# Fitting a nanobody to Pseudomonas LuxR

The surface this nanobody covers on the Pseudomonas regulatory protein LuxR has three parts: one face of a helix, the loop leading into it, and the tail at the end of the chain.

The target sequence: MLRDKGKPPGTPPPSQETPPPVQLTVKERQVLEWVAIGKSAWEISRIQGCSEATVHFHTSNIRRKFGVTSLKAALVMAIRQGVILVE

The starting nanobody: EVQLVESGGGVVQPGGSLRLSCAASGFTVSDNLMYWYRQAAGIERELIASITLIGFKKYVDSVKGRFTISRDNSENTMYLQMNSLRAEDTGLYYCAANVYRNGRYEKYWGQGTLVTVSS

Predicted complex (target, then binder):
């Protein structure tokens, strides 16, 4: 009878002082990239072919996932964590 | 399994052109941050171009106006069009991708393709 033959990682990945980066969806990352270059929710809705409500849904989720209340704070955290690349 | 395979390197005269390809598997090129690097002999690997999810492109100054990064979603392939090539562009060219695996974004590399610019 086999027991304990699964090999789940017994140790967490190498950790730093901070938690692992937040995983955003593809749509959330795209929206955040547009925000980073200064596009409004309306402009993003036109570019992405969706409603402004959909854009706000994504930015709300981004803020929630980073645990912040402002989109600017979420953007800074995303850049620092390598979730998006801007410059 | 994430895999990147470069091709299109070769020998070209100064002023010539080459197009490099980076065929990806295990992830979607348009869904990830993608990069081109190069490494000349005795020098550290240098980031020379990047493309983001929304298609925003960035280049190091030494290649601006000569090199163009692009991608083709139907072929899951990224390209580097290199025009007006110079001797100092000689080196090993790598593609790279930032892909979410094992709870984090990790950078994955191809094997490299050699570009030699000589008369």
């Amino acid at each position: 009878m086999l027991r304990d033959k699964g090999k789940p990682p017994g140790t967490p990945p190498p950790s730093q002082e901070t938690p692992p980066p937040v995983q955003l969806t593809v749509k959330e990352r795209q929206v955040l990239e547009w925000v980073a270059i200064g596009k409004s929710a309306w402009e993003i809705s036109r570019i992405q072919g969706c409603s402004e409500a959909t854009v706000h849904f994504h930015t709300s989720n981004i803020r929630r996932k980073f645990g912040v209340t402002s989109l600017k704070a979420a953007l800074v955290m995303a850049i620092r964590q390598g979730v998006i690349l801007v410059e | 399994e994430v895999q990147l395979v470069e091709s299109g390197g070769g020998v070209v005269q100064p002023g010539g052109s080459l197009r490099l390809s980076c065929a990806a598997s295990g992830f979607t090129v348009s869904d990830n941050l993608m990069y081109w690097y190069r490494q000349a002999a005795g020098i550290e690997r240098e980031l020379i171009a990047s493309i983001t999810l929304i298609g925003f492109k960035k280049y190091v100054d030494s290649v601006k106006g000569r090199f163009t990064i692009s991608r083709d979603n139907s072929e899951n392939t990224m390209y580097l069009q290199m025009n007006s090539l110079r001797a100092e562009d000689t080196g090993l060219y790598y593609c790279a991708a930032n892909v979410y695996r094992n709870g984090r974004y990790e950078k994955y590399w191809g094997q490299g393709t050699l570009v030699t610019v000589s008369s």

At the start, the binder's CDR2 loop lies against the target helix around E33, CDR3 reaches the target loop at P21 and Q23, and CDR1 touches both helix and tail. Numbering runs sequentially along each chain rather than by an antibody scheme.

Every structure and binding outcome here is a computed prediction, untested by experiment. Each step mutates the working design, the best so far, and is judged against it.

## 1. I54→S

The binder's I54 rests against Q30, E33 and W34 on the target helix and has a backbone hydrogen bond to E33. What happens with a small, polar serine?

The mutation is expected to reduce affinity and is dropped. No reliable pose emerges, but serine probably covers too little of the helix.

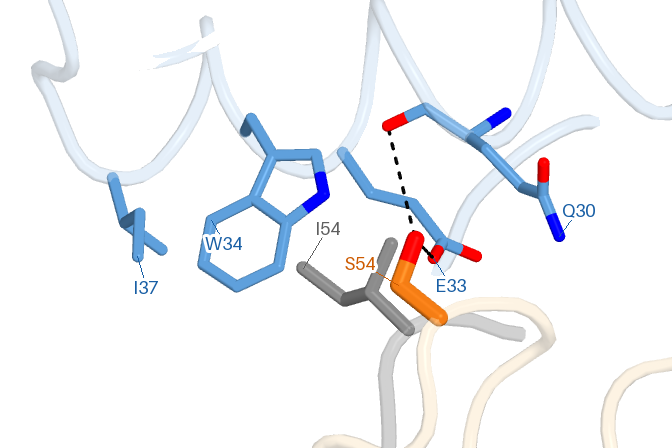
I54→S beside target Q30, E33, W34 and I37, with the old side chain gray, the new one orange and target residues blue. In every panel, a dashed line is a polar contact in that particular model; the text follows the consensus of the predictions, so the two can differ.

## 2. I54→H

How does histidine fare in the same spot, where isoleucine meets target Q30, E33 and W34?

It brings a large predicted loss, so I54 stays. The binder again cannot be placed with confidence. With both polar replacements behind isoleucine, the site seems to prefer a nonpolar side chain.

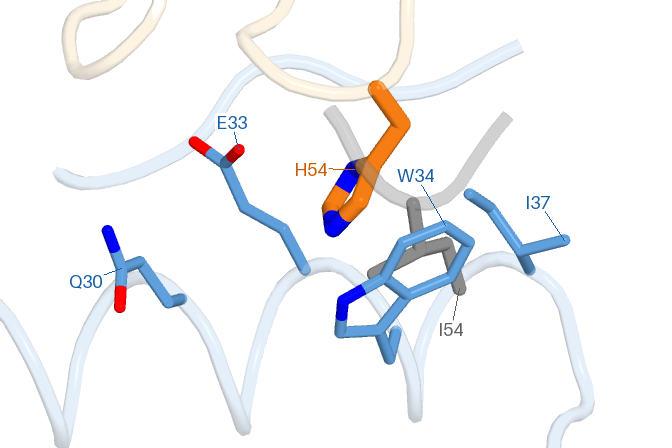
I54→H beside target Q30, E33, W34 and I37.

## 3. Y100→W

In CDR3, Y100 leans on the target's Q23. What does tryptophan's larger ring system do?

This is expected to enhance affinity, and W100 joins the working design. It lies along target P21, V22 and Q23 and hydrogen-bonds to Q23. Broader coverage of the loop is the likely reason, as flat aromatic faces pair well with proline.

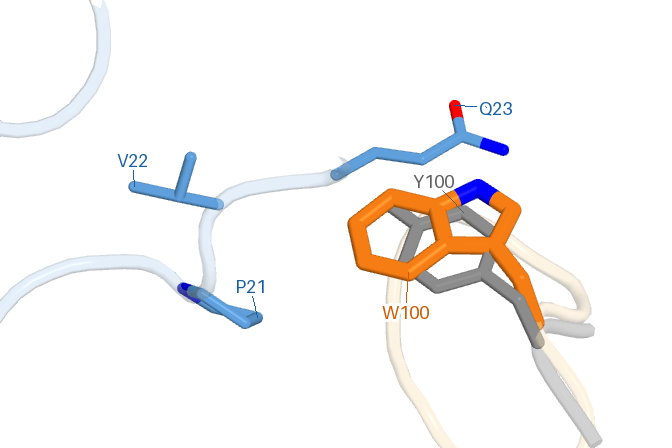
Y100→W with target P21, V22 and Q23.

## 4. L53→W

The binder's L53 sits against target R29 and Q30, with a backbone hydrogen bond to E33. What does tryptophan do here?

The predicted loss is large, and leucine remains. There is no trustworthy pose to inspect, though the double ring may be too bulky to sit so close to the helix.

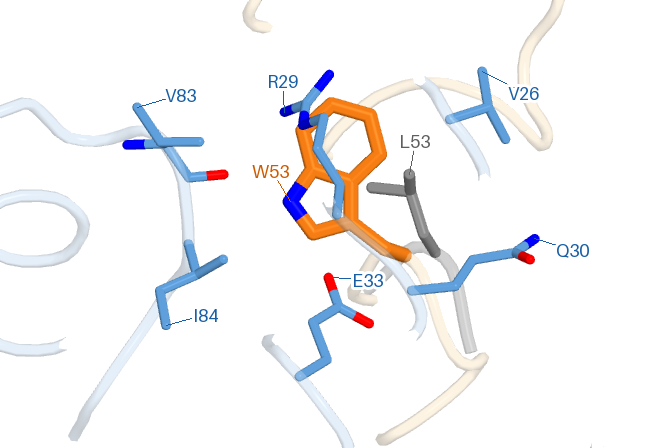
L53→W, overlaid on the earlier pose, near target V26, R29, Q30 and E33.

## 5. K57→T

K57 belongs to CDR2 but has no lasting contact with the target. Does a threonine there matter?

Predicted affinity is essentially unchanged, and the mutation is not kept. Threonine also stays clear of the target, which probably explains the indifference, although the binder's L53 picks up contact with target E33.

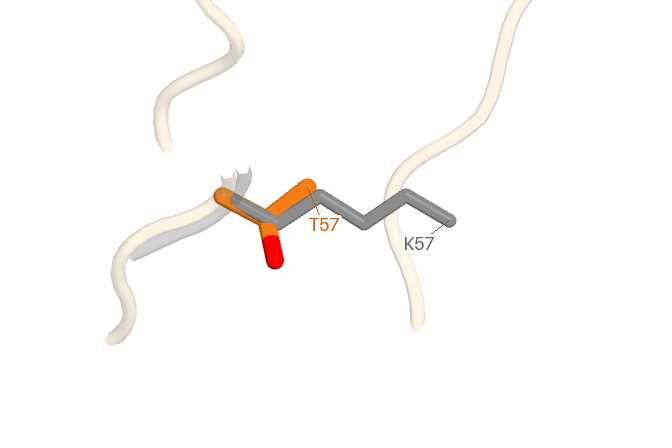
K57→T, with the old binder overlaid on the new pose and no target residue near enough to draw.

## 6. N98→Q

The binder's N98 only grazes G82 in the target's tail. What comes of making it one carbon longer?

A predicted gain follows, and Q98 is carried forward. It hydrogen-bonds to target R29 and the backbone of G82, so the extra reach appears to let one amide bridge helix and tail. Nearby, binder Y105 gains a hydrogen bond to the backbone of target L24, while binder D31 and L33 lose their respective links to R29 and I84.

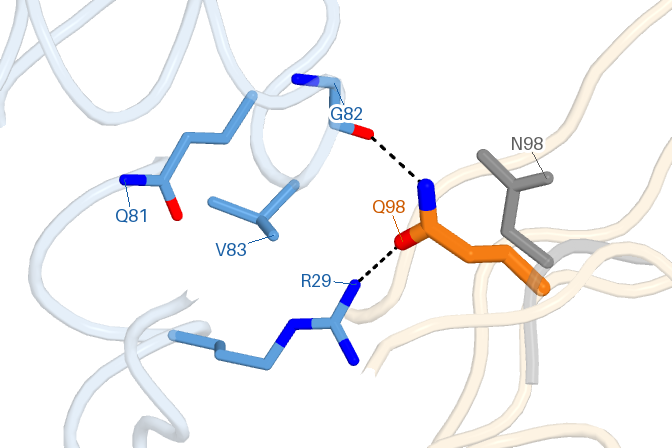
N98→Q among target R29, Q81, G82 and V83.

## 7. T52→I/Q98→N/W100→Y

The binder's T52 hydrogen-bonds to target E33 and touches L85, its Q98 bridges R29 and G82, and its W100 covers P21 through Q23. What if the first becomes isoleucine while the others revert?

The combination is expected to reduce affinity sharply and is discarded. It yields no dependable pose. Two earlier gains are undone and a hydroxyl is removed, but this step cannot divide the cost among them.

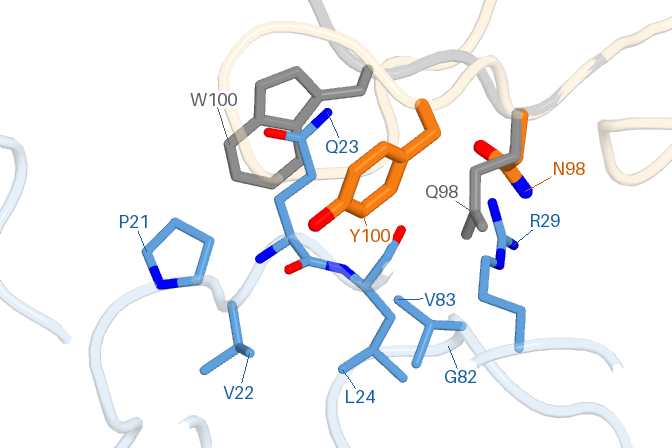
Q98→N/W100→Y, overlaid on the earlier pose, near target P21, Q23, R29 and G82.

## 8. D31→S/W100→N/Y105→F

Binder D31 touches target V26, and binder W100 lines the loop. The binder's Y105 meets target Q23, R29 and V83 and hydrogen-bonds to the L24 backbone. How do these three mutations play out together?

The result is a large predicted loss, and none is kept. The binder shifts: its N100 only brushes Q23, F105 retains just R29, and Q98 lets go of G82, although S31 makes a backbone hydrogen bond to R29. Losing hold of the target loop is a plausible cause, with no single mutation isolated.

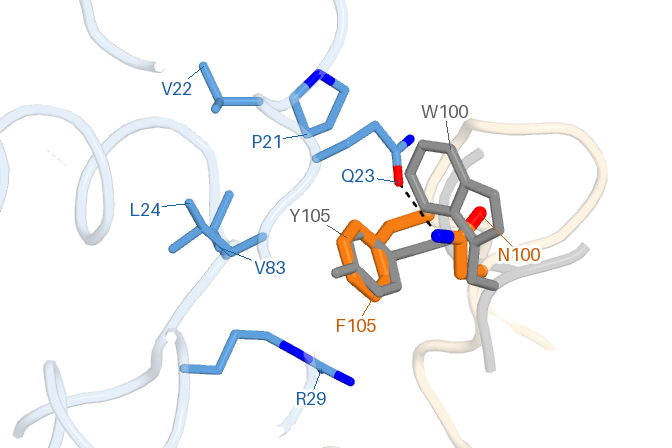
W100→N/Y105→F with target P21, V22, Q23, L24, R29 and V83.

## 9. V99→L/R101→S/E106→Q

None of these CDR3 residues makes consistent contact with the target. Does changing all three have an effect?

Together they are expected to enhance affinity, and all enter the working design. The contacts do not explain why: the new side chains also stay off the target, and binder W100 even loses its hydrogen bond to Q23.

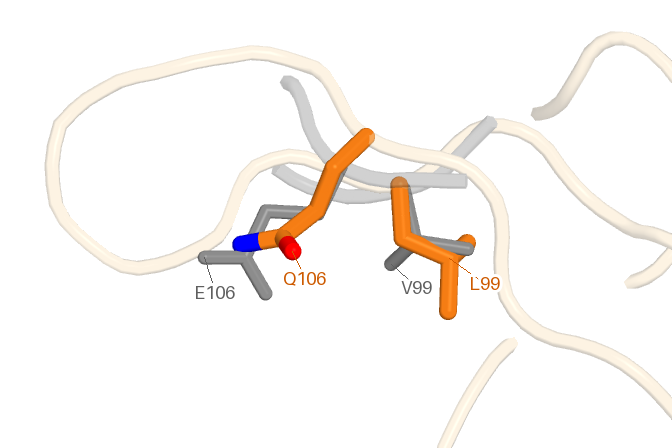
V99→L/E106→Q, with no target residue close enough to show.

## 10. T52→I

The binder's T52 hydrogen-bonds to target E33. What does isoleucine do when introduced alone?

It produces a large predicted loss, so threonine stays. No convincing pose is found. Both residues are branched, but isoleucine is bulkier and lacks the hydroxyl, probably leaving the charged E33 facing hydrocarbon.

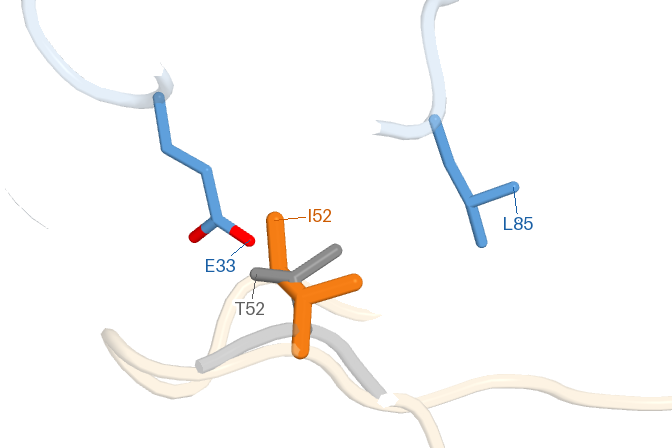
T52→I, overlaid on the earlier pose, beside target E33 and L85.

## 11. Y105→F

The binder's Y105 sits among target Q23, R29 and V83 and hydrogen-bonds to the backbone of L24. What happens when only its hydroxyl is removed?

Affinity is expected to fall steeply, and tyrosine is retained. The binder's placement becomes uncertain. Since the ring is intact, the hydrogen bond to the loop backbone looks like an important anchor.

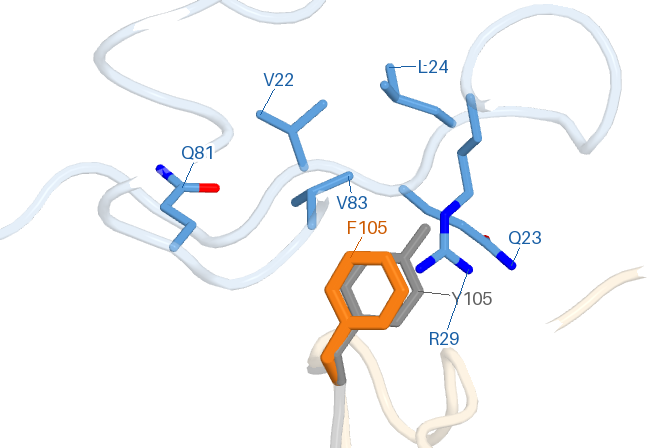
Y105→F, overlaid on the earlier pose, near target Q23, L24, R29 and V83.

## 12. L53→F

The binder's L53 now touches target V26, R29, Q30 and E33, with a backbone hydrogen bond to E33. How does phenylalanine compare?

A large predicted loss leaves leucine in place. F53 still meets R29, Q30 and E33, but the V26 contact and the hydrogen bond disappear, as does binder K58's bond to target V86. As with tryptophan, a rigid ring may keep CDR2 from seating closely.

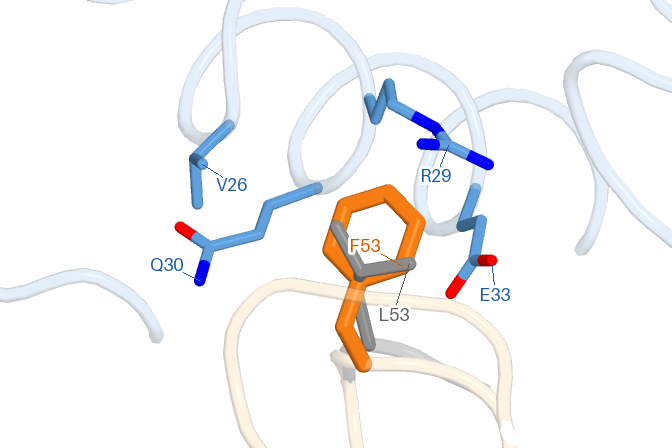
L53→F against target V26, R29, Q30 and E33.

## 13. Q98→I

The binder's Q98 hydrogen-bonds to target R29 and the G82 backbone. What does a nonpolar isoleucine do between them?

This mutation is expected to reduce affinity and is set aside. I98 hardly reaches G82, and target R29 loses its contact with binder Y105 while regaining a backbone bond with binder D31. Taken with asparagine's result, this suggests the position needs both length and polarity.

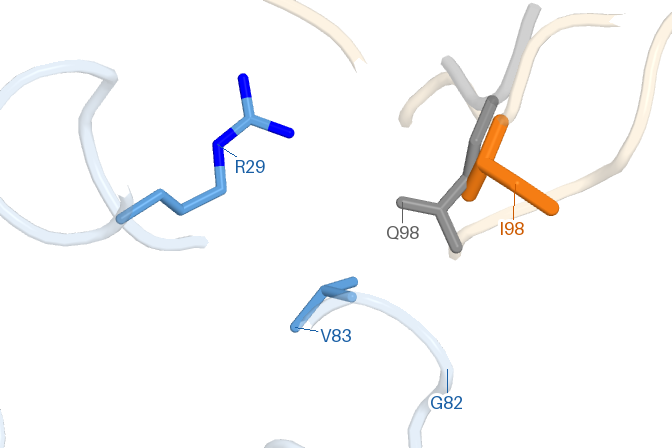
Q98→I with target R29, G82 and V83.

## 14. S50→R/R104→S/Y105→W

Binder S50 skims target L85, binder R104 touches P21, and binder Y105 holds the L24 backbone while contacting Q23, R29 and V83. What is the net effect of replacing all three?

Predicted affinity holds about level, and the working design stands. R50 rests on L85, S104 still touches P21, and W105 keeps R29 and V83 while hydrogen-bonding to the backbone of target V22. Binder W100 regains its bond to Q23, and binder K58 loses its bond to V86. Tryptophan may substitute for tyrosine because, unlike phenylalanine, it can donate a hydrogen bond, though the accompanying mutations could mask a cost.

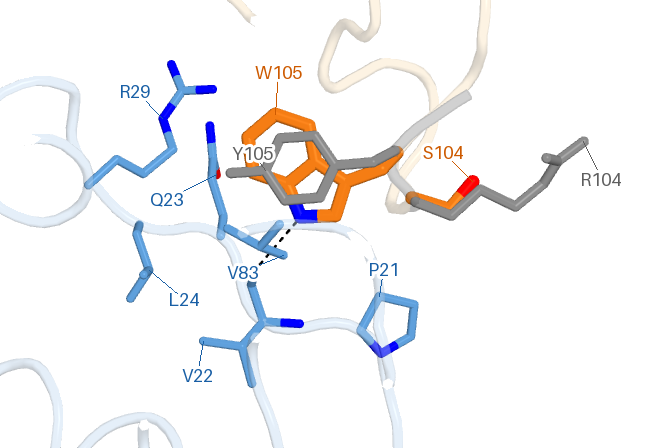
R104→S/Y105→W with target P21, V22, Q23, L24, R29 and V83.

## 15. T52→R

The hydrogen-bond partner of binder T52 is the target's negatively charged E33. How does a positive arginine fare beside it?

The outcome is a predicted loss, and T52 remains. R52 lies against target E33 and L85 without the hydrogen bond. CDR1 gains contacts, but binder K58 and Q98 lose their respective bonds to V86 and R29. Arginine is probably too long for a site that suits a short hydroxyl.

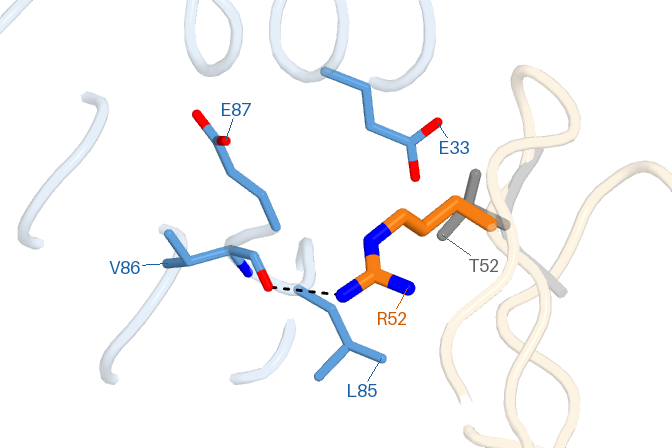
T52→R near target E33, L85, V86 and E87.

## 16. K58→F

The binder's K58 runs along target V86 and E87 and hydrogen-bonds to the V86 backbone. What does an aromatic ring do there?

It is expected to reduce affinity, so lysine is kept. F58 makes only glancing contact with E87, although binder L33 recovers target I84. The acidic end of the tail likely favors a flexible, positive hydrogen-bond donor.

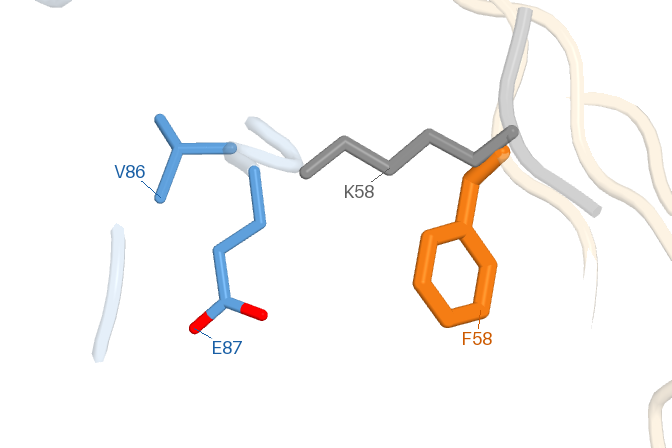
K58→F beside target V86 and E87.

## 17. W100→L

The binder's W100 spans target P21, V22 and Q23. What happens with leucine, also hydrophobic but smaller?

The predicted loss is large, and tryptophan stays. L100 reaches only Q23, binder Y105 trades Q23 for P21, and binder K58 loses its bond to V86. In line with tyrosine's earlier showing, a broad ring surface seems to matter more than hydrophobicity alone.

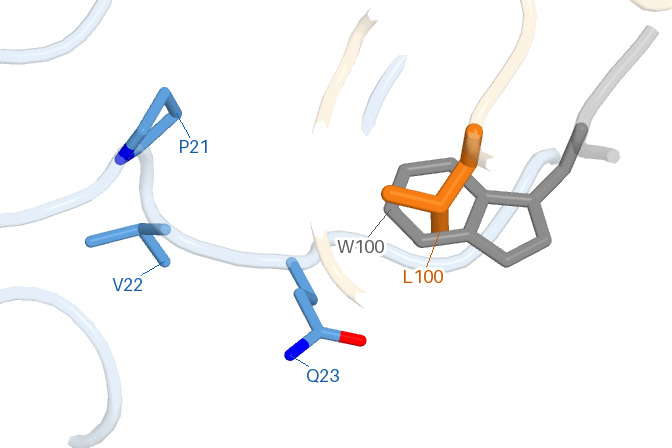
W100→L with target P21, V22 and Q23.

## What this LuxR surface asks of a binder

The best design carries N98→Q/V99→L/Y100→W/R101→S/E106→Q. It shows a large predicted gain over the start, with a confidently modelled interface.

Its sequence: EVQLVESGGGVVQPGGSLRLSCAASGFTVSDNLMYWYRQAAGIERELIASITLIGFKKYVDSVKGRFTISRDNSENTMYLQMNSLRAEDTGLYYCAAQLWSNGRYQKYWGQGTLVTVSS

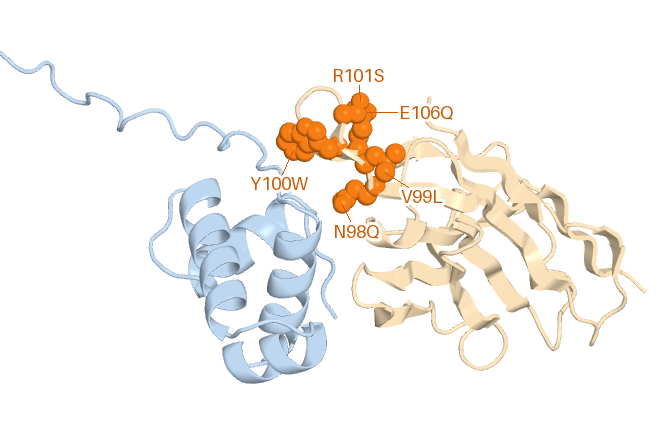
The final complex, with the target pale blue, the binder pale orange and side chains that differ from the start as orange spheres.

Against the target helix, the predictions favor a closely fitted CDR2: a short hydroxyl at binder position 52 to pair with target E33, leucine at 53 and isoleucine at 54. They disfavor isoleucine or arginine at 52, aromatic rings at 53, and serine or histidine at 54.

Along the target loop, they favor a broad tryptophan at binder position 100 and an aromatic residue at 105 that can hydrogen-bond to the target backbone. Shrinking the first or removing the donor from the second is costly in the models.

At the tail, where binder L33 and Y35 cover target L85, they favor long polar side chains: glutamine at binder position 98 to link target G82 with R29, and lysine at 58 to meet V86 and E87. The predictions argue against trading these hydrogen bonds for hydrophobic bulk.